# Designing a minibinder for a DUF3303 protein

The target is the DUF3303 domain-containing protein from Geodermatophilus obscurus.

Target sequence: MEYVALLKFRPSLSPQERDAALMRRASWRYPDGVEVATEYWPLSAEYQVVTAVSADSFAPIMEIVFEWNDVFDISVFPAVSAEEGLRVGPEVFGRLPRMQQPAG

Starting binder: SKKEERRERQREFFEREIAYMEKEVPQMERKIEYVKKEAKKNGLPNDPEVQAELKLLEKQYSIMKEYLADVREFLAKLDS

Every structure and every change in binding here comes from prediction, not measurement.

## The target's strand and the helix at residues 84–95

Problem: Say whether R to K at binder position 16 raises predicted binding.

Solution: It does. On the binder's first helix, R16 hydrogen-bonds to the backbone of target I74. Lysine keeps that bond, adds another to target S75 and forms a salt bridge with target D73. Its compact charged tip probably fits this polar strand better. The mutant becomes the parent sequence.

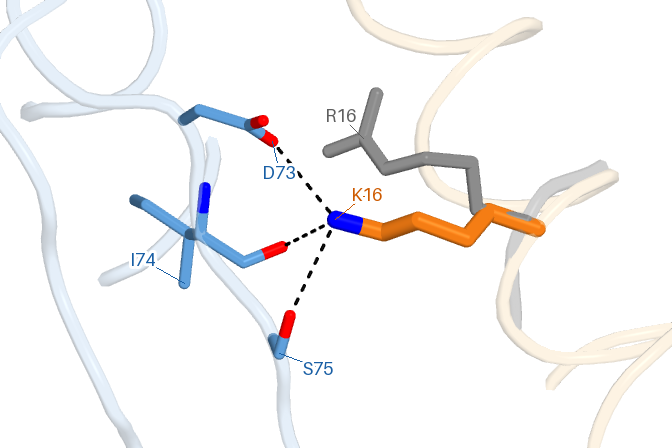
R to K at position 16 beside target D73, I74 and S75, with the old side chain gray, the new one orange and the target blue. Each close-up shows one of several predicted models, with close polar atoms joined by dashes; the text goes by what most predictions agree on, which may be fewer bonds.

Problem: So if I introduce L to F at position 56 and I to M at position 63, does predicted binding go down?

Solution: No, it goes up. Both lie on the binder's second helix. F56 keeps leucine's contacts with target E84 and G85 and also reaches V80 and V88. M63 stays against target M1 and adds V80. Wider hydrophobic coverage is a plausible cause, though neither mutation can be credited alone. Both are carried forward.

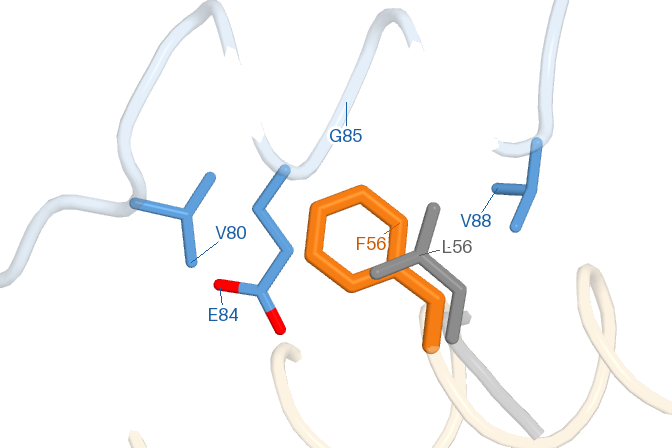
L to F at position 56, with target V80, E84, G85 and V88.

Problem: Is the mutant with E to Y at position 53 predicted to bind worse than the parent sequence?

Solution: No, they're comparable. Binder E53 only grazes target V88, G89, V92 and M99, whereas tyrosine settles against them. A ring seems suited to this nonpolar patch, so the contacts leave the flat result unexplained. E53 stays.

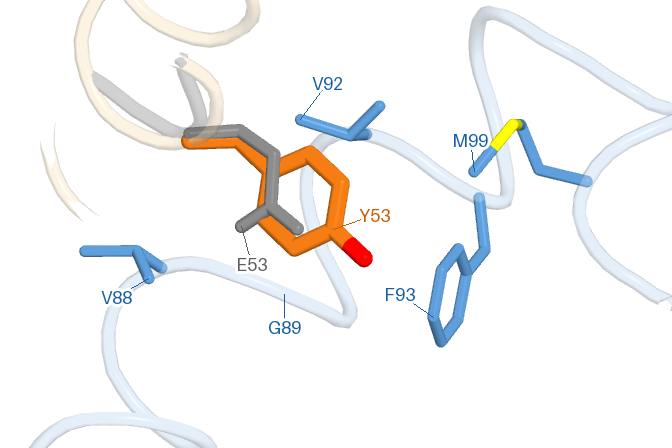
E to Y at position 53, with target V88, G89, V92, F93 and M99.

## The hydrophobic face around target M62 and P78

Problem: Do E to D at position 12 and F to V at position 13 weaken predicted binding?

Solution: Yes, greatly. Binder F13 lies against target M62, V65, I74 and V76, but valine touches only S75. Binder D12 loses glutamate's salt bridge with target R10, and the pose shifts. Valine is probably too small for this hydrophobic site, although the pair obscures each mutation's share. Neither is kept.

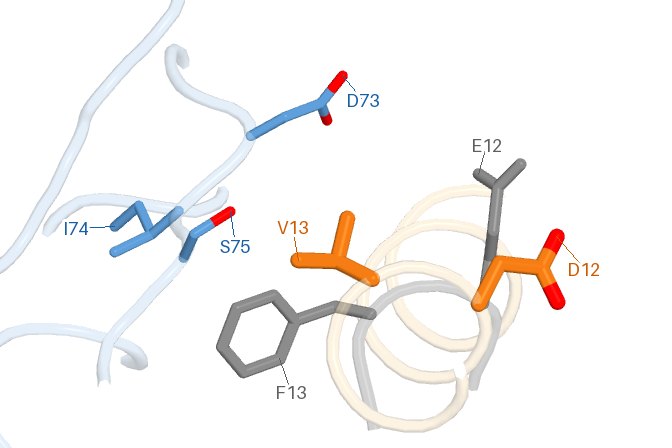
F to V at position 13 and E to D at position 12 near target D73, I74 and S75, with the old binder overlaid on the new pose.

Problem: Say whether M to L at position 64 raises predicted binding.

Solution: It does, although either side chain merely brushes target P78. Elsewhere, binder K31 gains contact with target P102 and binder E53 with target V88, while binder Y67 loses its hydrogen bond to the target's V76 backbone. The local contacts offer no explanation, so the effect may be indirect. L64 joins the parent sequence.

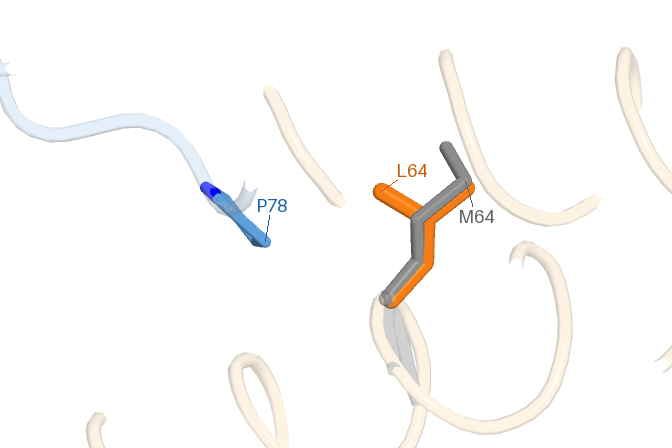
M to L at position 64, beside target P78.

Problem: If I introduce Q to L at position 10 and F to L at position 14, does predicted binding go down?

Solution: Yes, it drops. Binder Q10 and F14 both rest against target F66, and both leucines leave it: L10 turns to target M62 and V65, and L14 keeps only M62. Binder K16 also loses its salt bridge to target D73. Giving up the aromatic pairing with F66 may be part of the cost. The parent sequence stands.

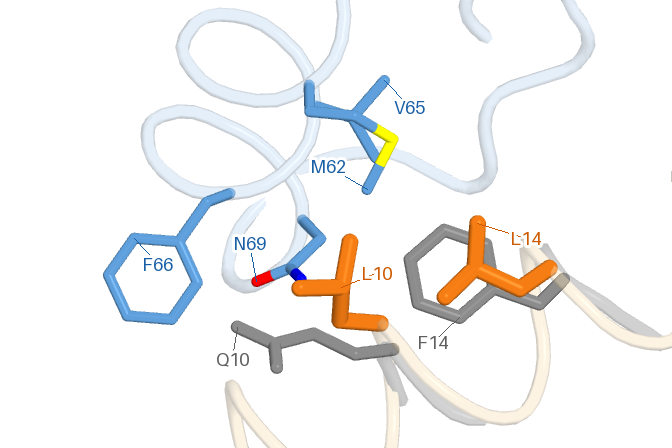
Q to L at position 10 and F to L at position 14, with target M62, V65, F66 and N69.

Problem: Is the mutant with E to D at position 24 and F to Y at position 74 predicted to bind worse than the parent sequence?

Solution: No, it's better. Binder position 24 has no lasting target contact either way. Near the end of the second helix, Y74 keeps phenylalanine's contacts with target F58 and M62 and trades A59 for F66. Binder L64 also settles against target P78. The new aromatic contact may help, but it is not tested alone. Both mutations are kept.

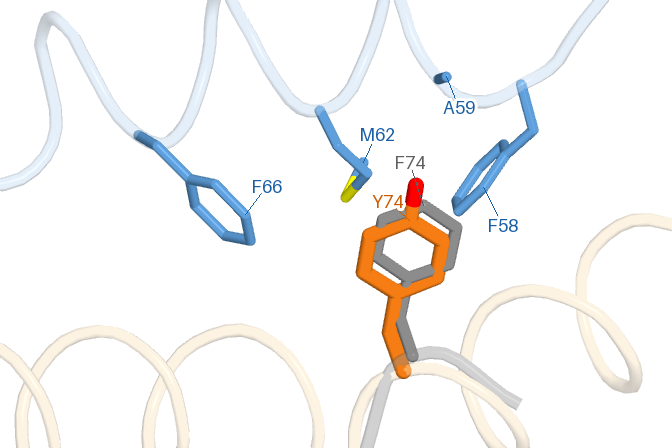
F to Y at position 74, with target F58, A59, M62 and F66.

Problem: Does Q to L at position 10, by itself, weaken predicted binding?

Solution: No, it looks unaffected. This time leucine lies against target F66, as glutamine does, though binder F14 slips off that ring. The result casts suspicion on position 14 in the earlier pair, with the caveat that the parent sequence has since changed. Q10 stays.

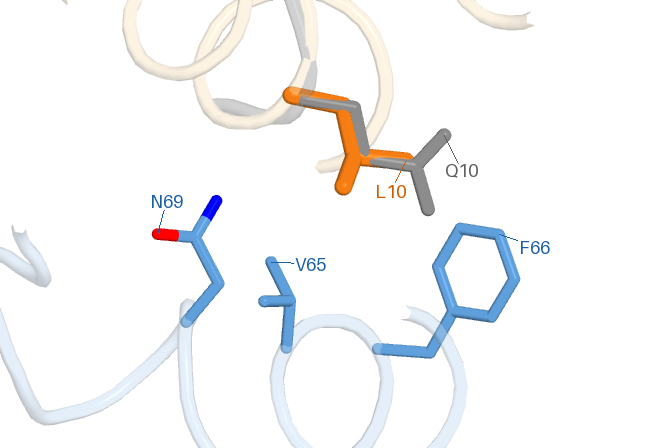
Q to L at position 10, with target V65, F66 and N69.

Problem: Say whether E to N at position 17 raises predicted binding.

Solution: It doesn't; it lowers it. Binder E17 rests against target V76 and hydrogen-bonds to its backbone. The shorter asparagine only skims target I74 and V76, and binder L64 loses contact with target P78. Glutamate's reach and charge probably suit the strand's exposed backbone, and E17 is retained.

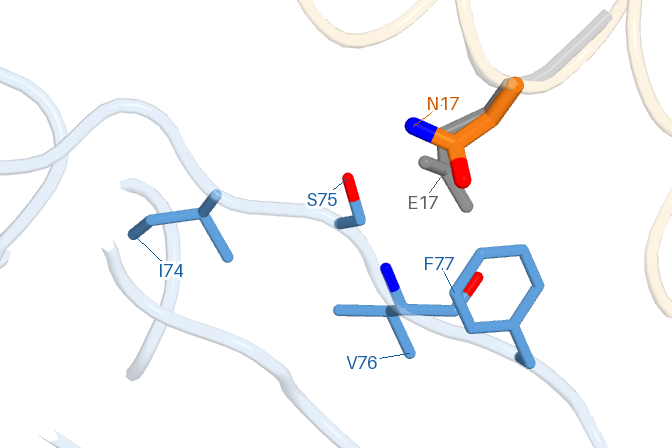
E to N at position 17, with target I74, S75, V76 and F77.

## The target's C-terminal loop

Problem: So if I introduce R to A at position 30 and N to R at position 42, does predicted binding go down?

Solution: No, it holds steady. Binder R30 has no stable target contact, and alanine just brushes target M99. Binder N42 touches target L96, whereas arginine meets P97 and hydrogen-bonds to the R95 backbone. Binder V35 and D47 lose their packing with target M99 and R95, respectively, so gains and losses may cancel. Neither mutation is kept.

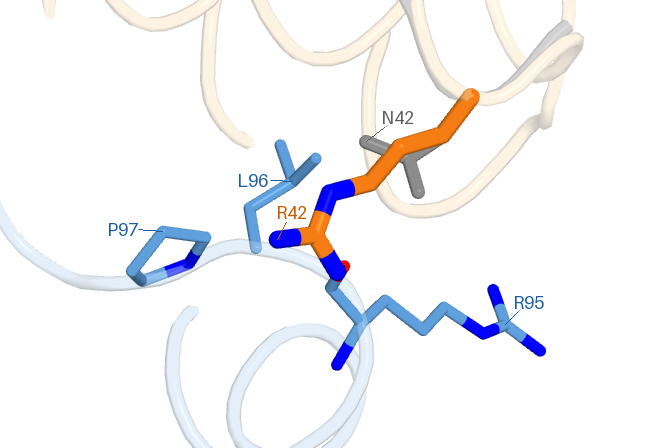
N to R at position 42, with target R95, L96 and P97.

Problem: Is the mutant with E to Q at position 38 predicted to bind worse than the parent sequence?

Solution: No, they're comparable. Binder E38 leans on target M99, while glutamine sits more loosely near L96 and M99. With no salt bridge at stake, the charge seems dispensable. The parent sequence is unchanged.

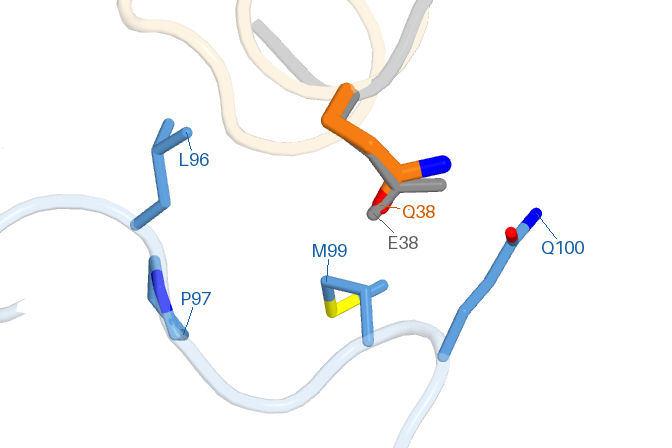
E to Q at position 38, with target L96, P97, M99 and Q100.

## The two binder helices across the target's face

Problem: Do K to I at position 59 and D to P at position 70 weaken predicted binding?

Solution: Yes, severely. Binder K59 forms a salt bridge with target E84, which isoleucine exchanges for contact with V88. Binder P70 still touches target F58, as aspartate does, but proline lacks the backbone NH that a helix needs. The lost charge pair, a distorted helix or both could be responsible. Both mutations are dropped.

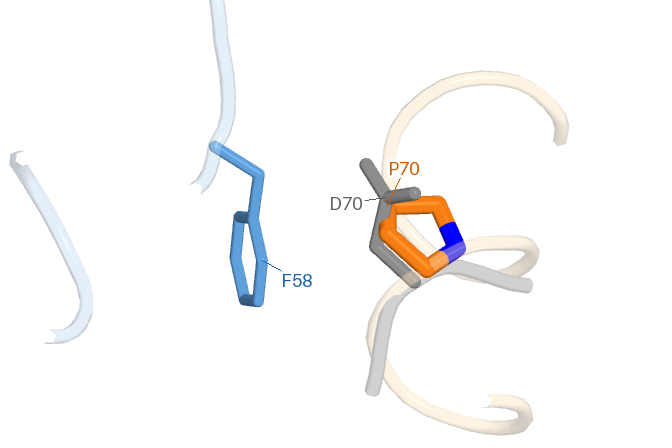
D to P at position 70, beside target F58.

Problem: Say whether F to S at position 13, together with M to R at position 63, raises predicted binding.

Solution: It doesn't; it lowers it drastically. The mutant cannot be placed reliably on the target, so its contacts are unknown. In the parent sequence, F13 fills the site formed by target M62, V65, I74 and V76, and M63 covers target M1, A79 and V80. A small polar residue and a charged one probably suit these hydrophobic sites poorly, though their effects cannot be separated. Neither is kept.

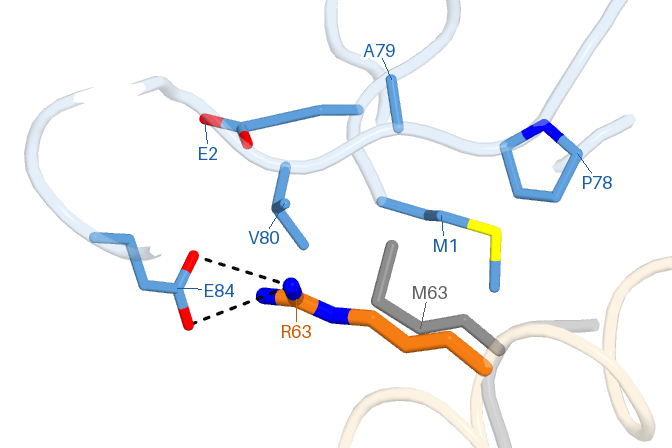
M to R at position 63, with target M1, E2, P78, A79, V80 and E84.

Problem: If I introduce E to Q at position 12, does predicted binding go down?

Solution: No, it holds steady. Glutamine gives up the salt bridge from binder E12 to target R10 and finds no regular partner. That bridge seems to contribute little, which points toward losing F13 as the main trouble in the earlier mutant at positions 12 and 13. E12 stays.

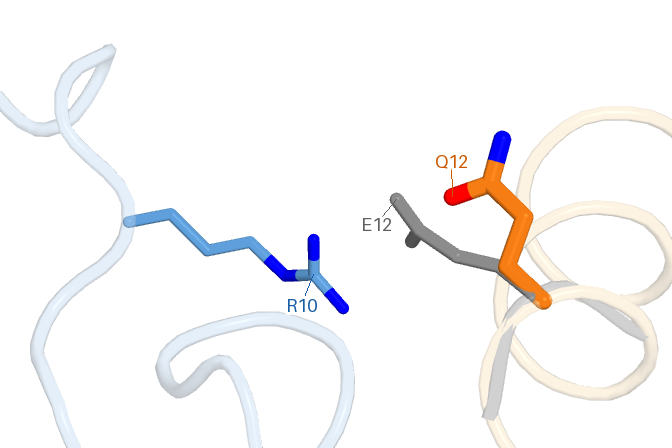
E to Q at position 12, beside target R10.

Problem: Is the mutant with Q to I at position 10 and E to Y at position 17 predicted to bind worse than the parent sequence?

Solution: Yes, far worse. Binder I10 keeps glutamine's contact with target F66 and adds M62, V65 and N69. But binder Y17 lies against target F77, abandoning glutamate's hydrogen bond to the V76 backbone, and binder R9 leaves target N69 and D70. The asparagine result makes losing E17 a likely contributor, although isoleucine may share the blame. The parent sequence stands.

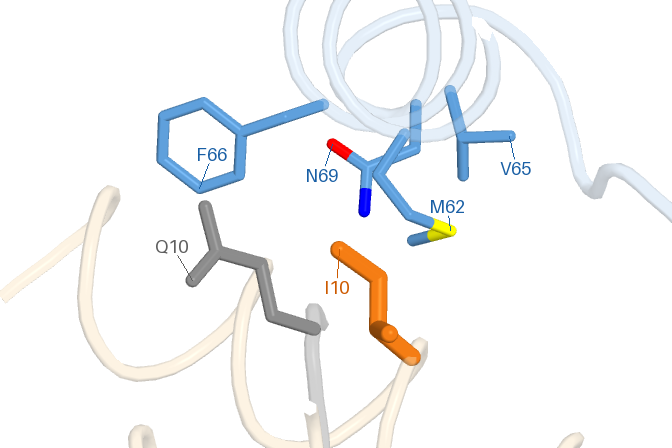
Q to I at position 10, with target M62, V65, F66 and N69.

## The edges of the interface

Problem: Does Y to W at position 34 weaken predicted binding?

Solution: No, it looks unaffected. Binder Y34 rests against target M99. Tryptophan instead meets target Q100 and P102 and hydrogen-bonds to the Q100 backbone. This tail may be too mobile to reward the exchange. Y34 stays.

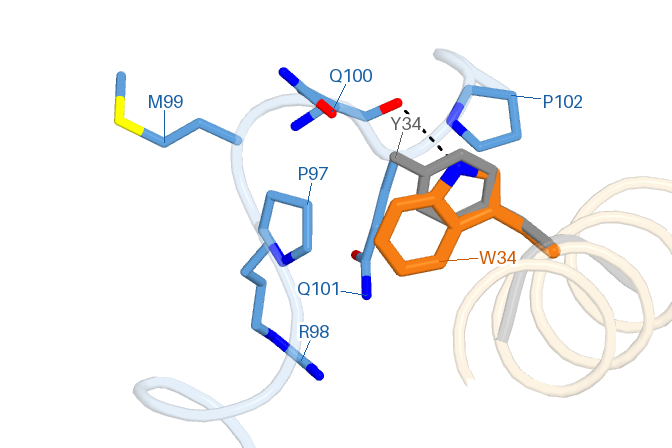
Y to W at position 34, with target P97 through P102.

Problem: Say whether E to V at position 66 raises predicted binding.

Solution: It doesn't; the prediction is flat. Binder E66 and its replacement both touch target M1. The contact apparently needs only some carbon surface, which either side chain supplies. E66 stays.

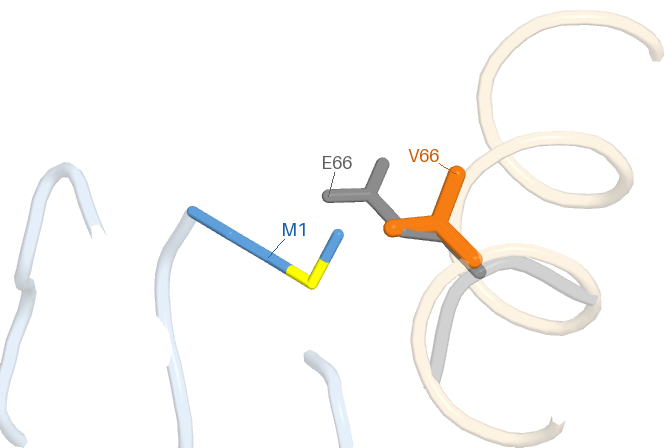
E to V at position 66, beside target M1.

Problem: So if I introduce E to M at position 49, does predicted binding go down?

Solution: No, it holds steady. Binder E49 forms a salt bridge with target R95 but sits near the like charge of target E91. Methionine removes both the attraction and the repulsion and lies against target V88, E91 and R95, plausibly an even trade. The mutation is not kept.

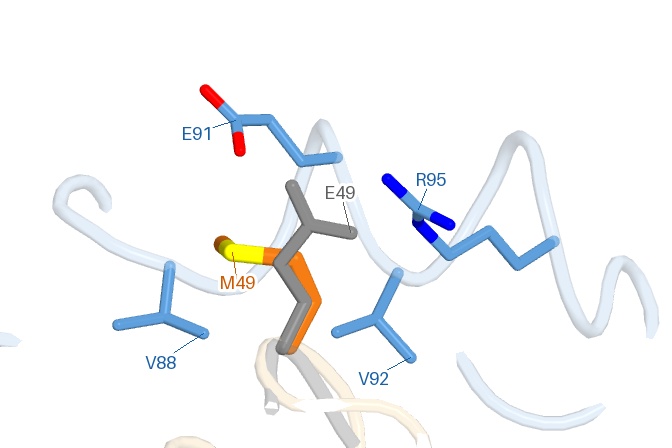
E to M at position 49, with target V88, E91, V92 and R95.

## What the target asks of a binder

The best design carries R to K at position 16, E to D at 24, L to F at 56, I to M at 63, M to L at 64 and F to Y at 74. It has a confidently modelled interface and is predicted to bind far better than the starting binder.

Final binder: SKKEERRERQREFFEKEIAYMEKDVPQMERKIEYVKKEAKKNGLPNDPEVQAELKFLEKQYSMLKEYLADVREYLAKLDS

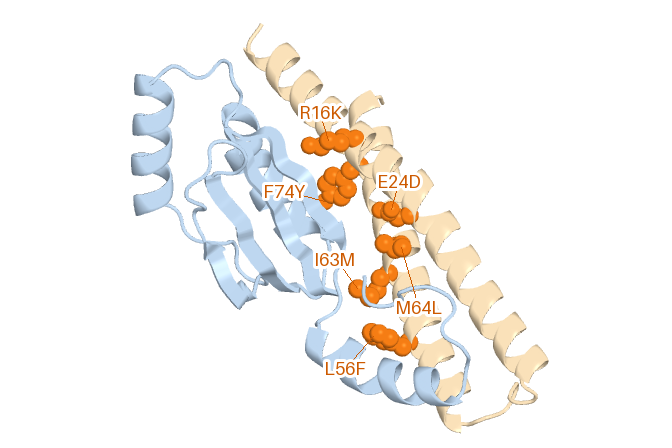
The final complex, with the target pale blue, the binder pale orange and the side chains that differ from the start as orange spheres.

The predictions favor large hydrophobic side chains at the core. Binder F13 fills the site between target M62, V65, I74 and V76, while binder F14, Y67 and Y74 cover the patch around target F58, M62 and F66. Binder F56 and M63 meet around target V80. Much of this evidence comes from paired mutations, and Y67 is never varied. Leucine is also favored at position 64, for unclear reasons.

Along the target's strand, the predictions favor long polar side chains: lysine at binder position 16 for target D73, I74 and S75, and glutamate at 17 for the target's V76 backbone. Binder K59 may also matter, through target E84.

Binder positions 12, 34, 38, 49, 53 and 66 each tolerate a substitution with no predicted gain, so extra contact at the edges is not enough. The mutants predicted to bind worse advise against shrinking F13 or F14, replacing E17, putting a charge at position 63 or placing proline within the second helix.